The target was an ADF-H domain-containing protein from Saccharomycetales.

Target sequence: MSNALYSFSEETLQKLRKFRFGSARSDDVQALIYQIDKTTYEIKLDESAESPITSIEELVEELPDNSPRYVVLSYPITLKDGRKSSPLVLVYWLPPTSTQSLRMLYAAALELIREKAGVSKLIEIDDEEDFEDIEEKVL

Starting nanobody, numbered sequentially along its chain: DVQLVESGGGLVQPGGSLRLSCAASESISNFFLMAWYRQGPGEQRELVAVILDSGTTIYADSVKGRFTISRDNAKNMVYLLMSNLRPEDTAVYYCNRSPPGPWGQGTQVTVSS

All structures and binding changes described here were computational predictions, and none was observed experimentally.

## Variant 1: Leu33Arg

With Leu33Arg in CDR1, the binder was predicted to bind less well than the starting design. Leucine had rested against target Ala107, whereas arginine hydrogen-bonded to the backbone of Ala107 and Ala108. In CDR3, binder Ser98 lost its own bond to Ala108 and replaced Pro99 against target Glu111, so the new bonds may have come at the expense of existing contacts.

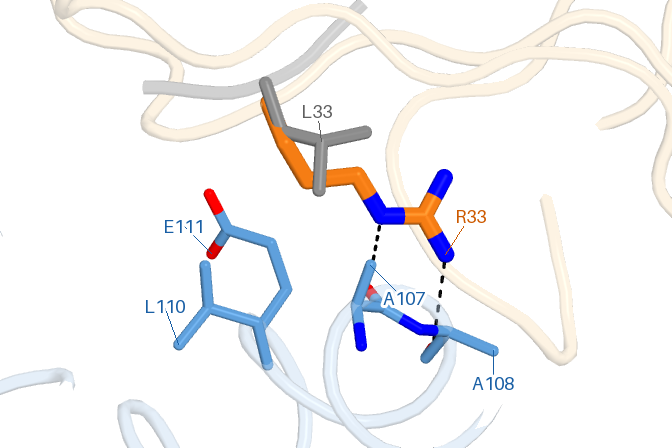
Leu33Arg near target Ala107 and Ala108, with the old side chain gray, the new one orange and target residues blue. The close-ups each come from a single predicted structure, whose polar contacts are dashed; the text goes by what most predictions agree on, which may be fewer bonds.

## Variant 2: Thr56Ser

The predicted outcome of Thr56Ser in CDR2 was a large loss against the starting design, still the current lead. Threonine had both hydrogen-bonded to and pressed against target Glu124, while the variant could not be placed reliably. Since serine retains the hydroxyl, the missing methyl group may have supported packing or loop shape.

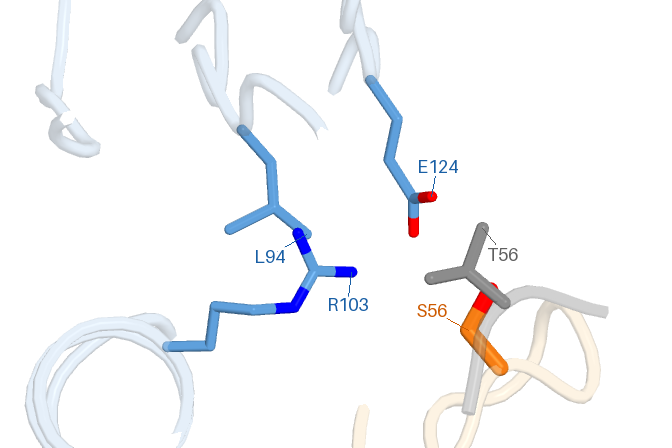
Thr56Ser near target Arg103 and Glu124.

## Variant 3: Thr56Arg

Modelled with the target, the Thr56Arg variant appeared a far weaker binder. Arginine could in principle have paired with target Glu124, but no dependable binding geometry emerged. Together with the serine result, this suggested a preference for threonine's compact, branched shape.

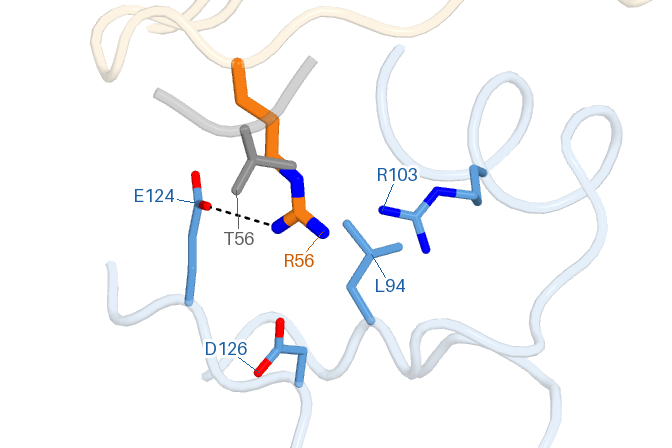
Thr56Arg near target Arg103, Glu124 and Asp126.

## Variant 4: Ile58Trp

Ile58Trp in CDR2 was predicted to strongly disfavor complex formation. Isoleucine had lain against Arg103 and Met104 on a target helix, and with tryptophan the binder's position became uncertain. The indole was perhaps too bulky for this site.

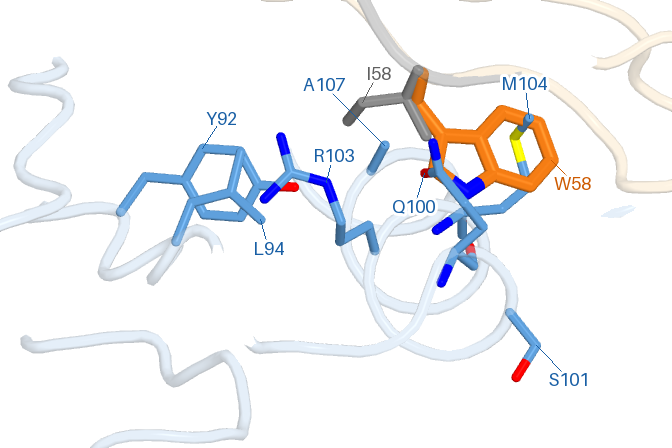
Ile58Trp, laid onto the earlier design's pose, near target Arg103 and Met104.

## Variant 5: Ser98Arg and Pro100Lys

With Ser98Arg and Pro100Lys in CDR3, the binder was expected to bind less well. Serine had bonded to the backbone of target Ala108, and proline had lacked a stable contact. Both new residues formed salt bridges with target Glu115, and framework Leu47 reached target Ala107, but the serine's bond and the contact of binder Pro99 with target Glu111 disappeared. The charge pairs apparently did not repay these losses, and the starting design remained the current lead.

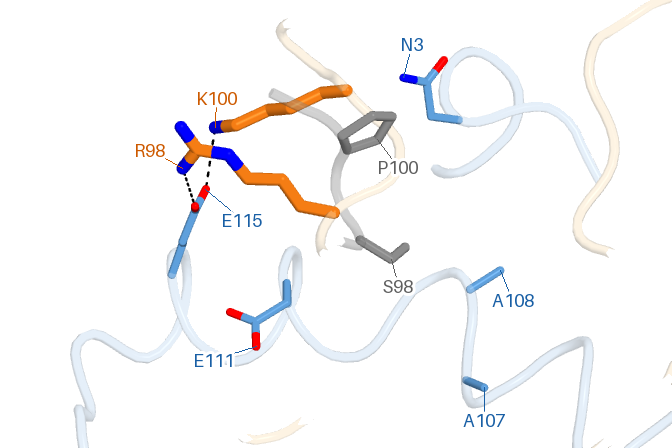
Ser98Arg and Pro100Lys near target Ala108, Glu111 and Glu115.

## Variant 6: Asp53Ser

For Asp53Ser in CDR2, the computed outcome was a gain, and this variant became the current lead. Neither residue held a lasting contact with the target, so contacts did not explain the result. Removing a negative charge from the loop facing target Glu124 was one possible cause.

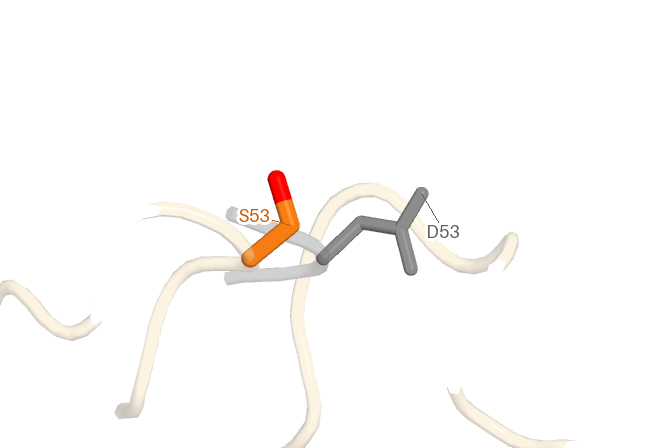
Asp53Ser, with no target residue close enough to be drawn.

## Variant 7: Pro100Asn

The Pro100Asn variant was modelled as a stronger binder and was carried forward. In the preceding lead, proline had lain against target Glu111. Asparagine instead met target Ala4 and hydrogen-bonded to the backbone of Leu5 and Tyr6, which its amide could do and proline's ring could not.

The binder also shifted. Its Phe32 gained contacts with target Leu90 and Val119 and a backbone hydrogen bond to Glu111, while framework Lys64 left target Gln100. The benefit may therefore have owed as much to this repositioning as to the asparagine's bonds.

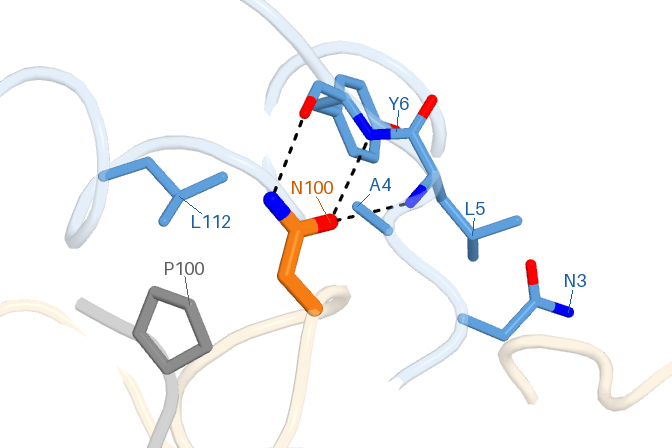
Pro100Asn near target Ala4, Leu5 and Tyr6, with the old binder laid onto the new pose.

## Variant 8: Leu33Arg and Ile58Leu

Together, Leu33Arg and Ile58Leu were predicted to favor complex formation, and both entered the current lead. Binder Leu33, by then against target Leu110 and Glu111, gave way to an arginine that bonded to the Ala108 backbone and lay along Ala108 and Leu110. Binder Leu58 reached both Arg103 and Met104 of the target, where isoleucine had retained only Met104.

Neither change could be credited separately. Arginine had been unfavorable in the starting design, so the shifted pose may have suited it better, or Leu58 may have supplied the gain.

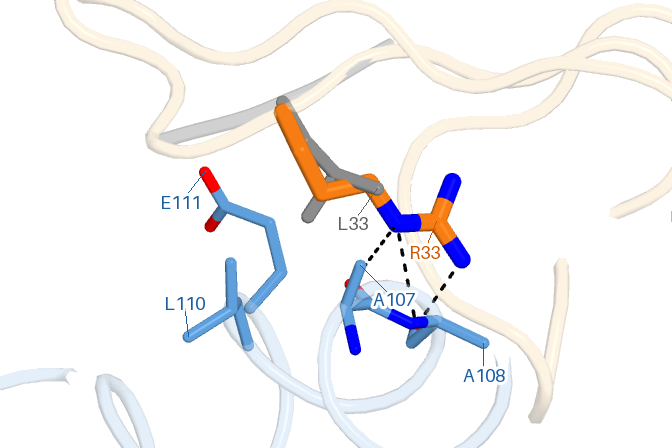
Leu33Arg near target Ala107, Ala108, Leu110 and Glu111.

## Variant 9: Leu52Ala

With Leu52Ala in CDR2, the binder was predicted to bind far less well than the current lead. Leucine had covered Tyr92 and Glu124 on the target's strands, and the variant yielded no trustworthy placement. Alanine was probably too short to fill that space.

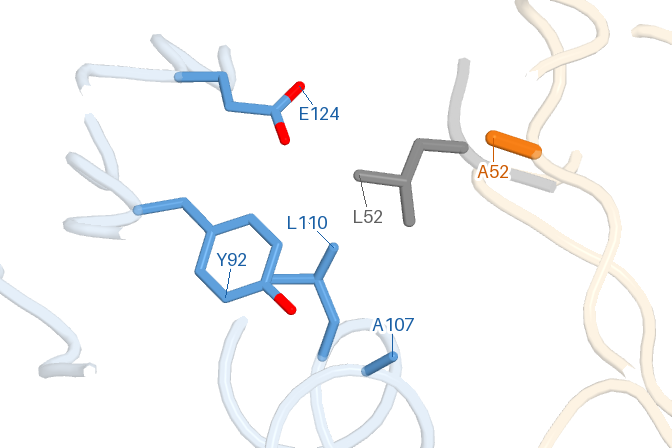
Leu52Ala near target Tyr92, Leu110 and Glu124.

## Variant 10: Leu58Phe

Leu58Phe brought essentially no predicted gain or loss, and leucine was retained. Phenylalanine kept the contacts with target Arg103 and Met104 and added Ala107, while binder Leu52 reached target Leu110. The site thus seemed to accept a single aromatic ring without rewarding it, although the larger tryptophan had fared poorly in the starting design.

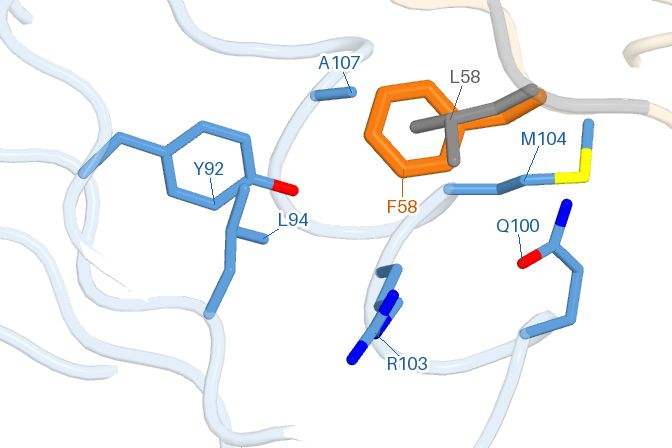
Leu58Phe near target Arg103, Met104 and Ala107.

## Variant 11: Tyr59Thr

In the modelled complex, the Tyr59Thr variant seemed no different as a binder, and the current lead stood. This CDR2 position hydrogen-bonded to target Gln100 through its backbone both before and after, which probably made the side chain unimportant.

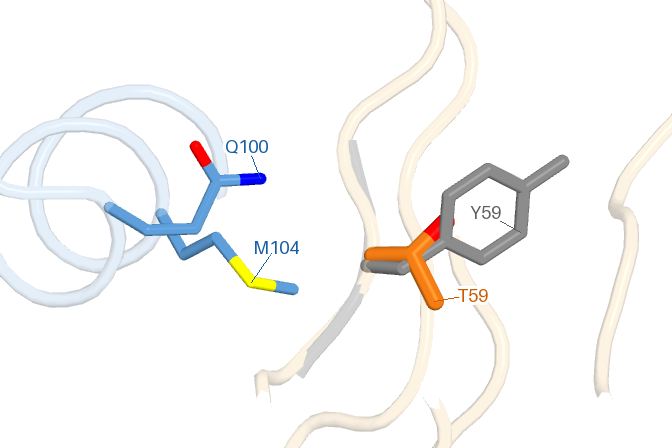
Tyr59Thr near target Gln100 and Met104.

## Variant 12: Phe32Gln and Arg97Asn

Phe32Gln in CDR1 with Arg97Asn in CDR3 was predicted to disfavor complex formation sharply. Phenylalanine had nestled among target Leu90, Leu110, Arg114, Val119, Lys121 and Leu122. Glutamine kept the backbone bond to Glu111 but lost Leu90, Val119 and Lys121.

Binder Arg97 had formed a salt bridge with target Glu111, despite lying near the like-charged Arg114, whereas asparagine only grazed Glu111. Binder Arg33 and Leu52 also parted from target Leu110 and Glu124, respectively. Reduced hydrophobic burial and the missing salt bridge could each have contributed.

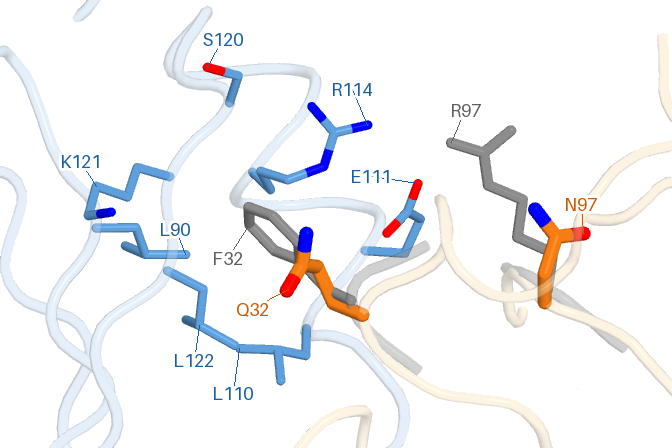
Phe32Gln and Arg97Asn near target Leu90, Leu110, Glu111, Arg114 and Leu122.

## Variant 13: Phe32Tyr and Asn100Leu

With Phe32Tyr and Asn100Leu, the binder was expected to bind much less well. Tyrosine bonded to the backbone of target Ser120 and Leu122 but gave up packing against Leu90, Leu110, Val119 and Lys121. Binder Asn100 had by then settled against target Leu112, and leucine preserved that contact.

Binder Arg33 and Leu52 again lost target Leu110 and Glu124, and binder Pro99 left target Ala109. The added hydroxyl may have drawn the ring out of its hydrophobic seat, although an effect of Asn100Leu could not be excluded.

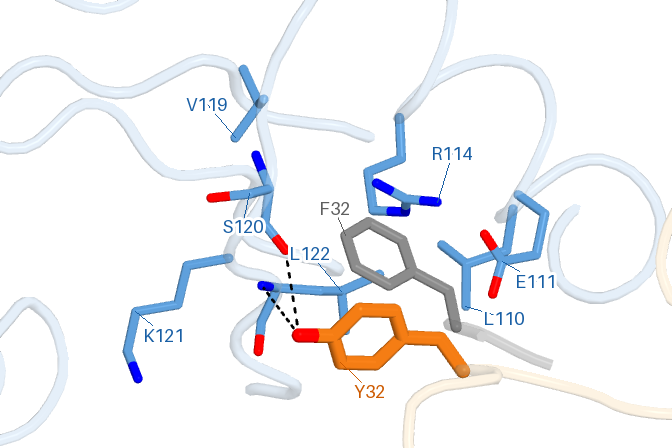
Phe32Tyr near target Leu110, Val119, Ser120 and Leu122.

## Variant 14: Asn30Thr

The computed outcome of Asn30Thr in CDR1 was about even with the current lead, which was kept. Asparagine had only brushed target Glu111 and threonine made no persistent contact, consistent with a peripheral position.

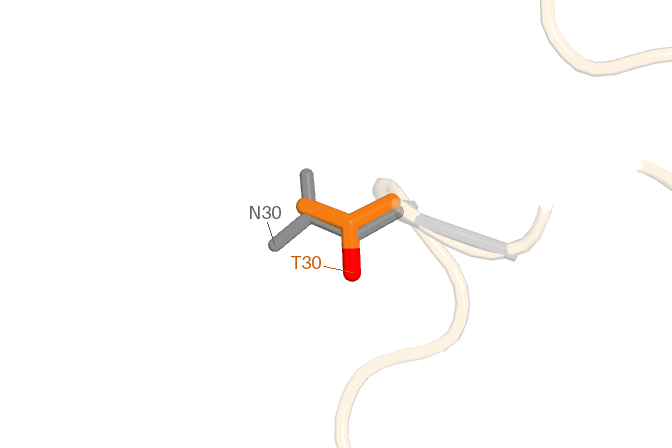
Asn30Thr, with no target residue near enough to be drawn.

## Variant 15: Tyr59Phe and Ser98Asn

The variant carrying Tyr59Phe and Ser98Asn was modelled as a comparable binder and was not adopted. The backbone bond from binder position 59 to target Gln100 again survived. Binder Ser98, by then only skimming target Glu111 and Leu112, became an asparagine with equally faint contacts to Leu112 and Glu115, so little seemed to be at stake.

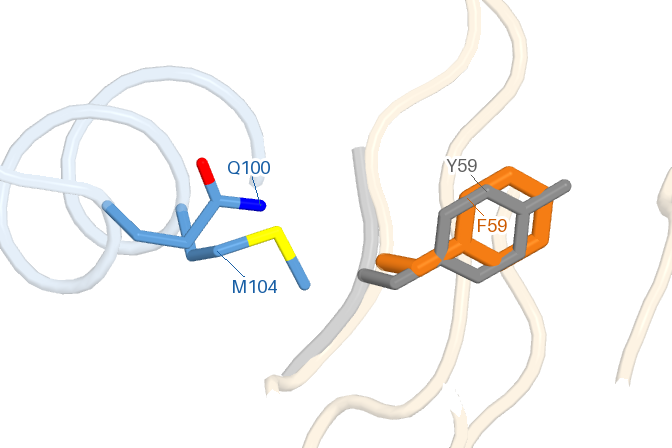
Tyr59Phe near target Gln100 and Met104.

## Variant 16: Arg33Leu and Asn100Pro

Arg33Leu with Asn100Pro, restoring the starting residues, was predicted to disfavor complex formation strongly. Leucine lost the bond to the target's Ala108 backbone and scarcely reached Leu110, while proline lay against target Glu111 instead of Leu112.

The pose shifted, moving binder Phe32 toward target Tyr92 and Glu124 and away from Leu90, Arg114 and its backbone bond to Glu111. This roughly reversed the movement seen with Pro100Asn, suggesting that position 100 influenced how Phe32 was seated, though the two reversions were not separated.

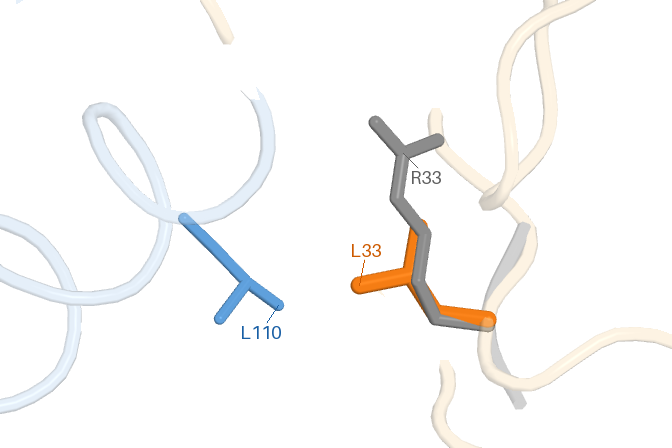
Arg33Leu near target Leu110, with the old binder laid onto the new pose.

## The final design and the target's preferences

The best design was variant 8, carrying Leu33Arg, Asp53Ser, Ile58Leu and Pro100Asn. It was predicted to bind far better than the starting nanobody, with a confidently modelled interface.

Final sequence: DVQLVESGGGLVQPGGSLRLSCAASESISNFFRMAWYRQGPGEQRELVAVILSSGTTLYADSVKGRFTISRDNAKNMVYLLMSNLRPEDTAVYYCNRSPNGPWGQGTQVTVSS

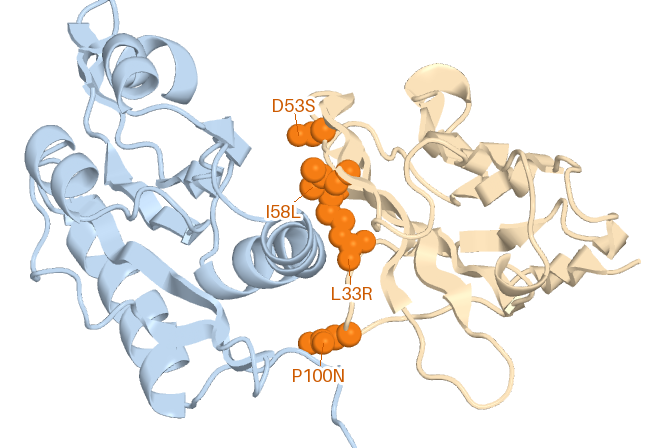
The final complex, with the target pale blue, the binder pale orange and side chains differing from the start as orange spheres.

The predictions favored a hydrophobic core comprising binder Phe32 among target Leu90, Leu110, Val119 and Leu122, binder Leu52 over target Tyr92, and leucine or phenylalanine at binder position 58 against target Arg103 and Met104. Binder Leu47 and Val50 also covered Met104 but were never varied.

Around this core, the preferred design offered the hydroxyls of Ser54 and Thr56 to target Glu124, Arg97 to target Glu111 and, in the shifted pose, Arg33 to the target's Ala108 backbone. Serine was favored over aspartate at binder position 53 and asparagine over proline at 100, while positions 30, 59 and 98 tolerated the neutral replacements tried.

The predictions argued against shrinking binder Leu52, replacing Thr56 with serine or arginine, and placing tryptophan at 58. Less directly, because the changes came in pairs, they also discouraged polar groups at 32, removal of Arg97, and basic residues at 98 and 100. New hydrogen bonds and salt bridges often brought no predicted benefit when established contacts were lost along the way.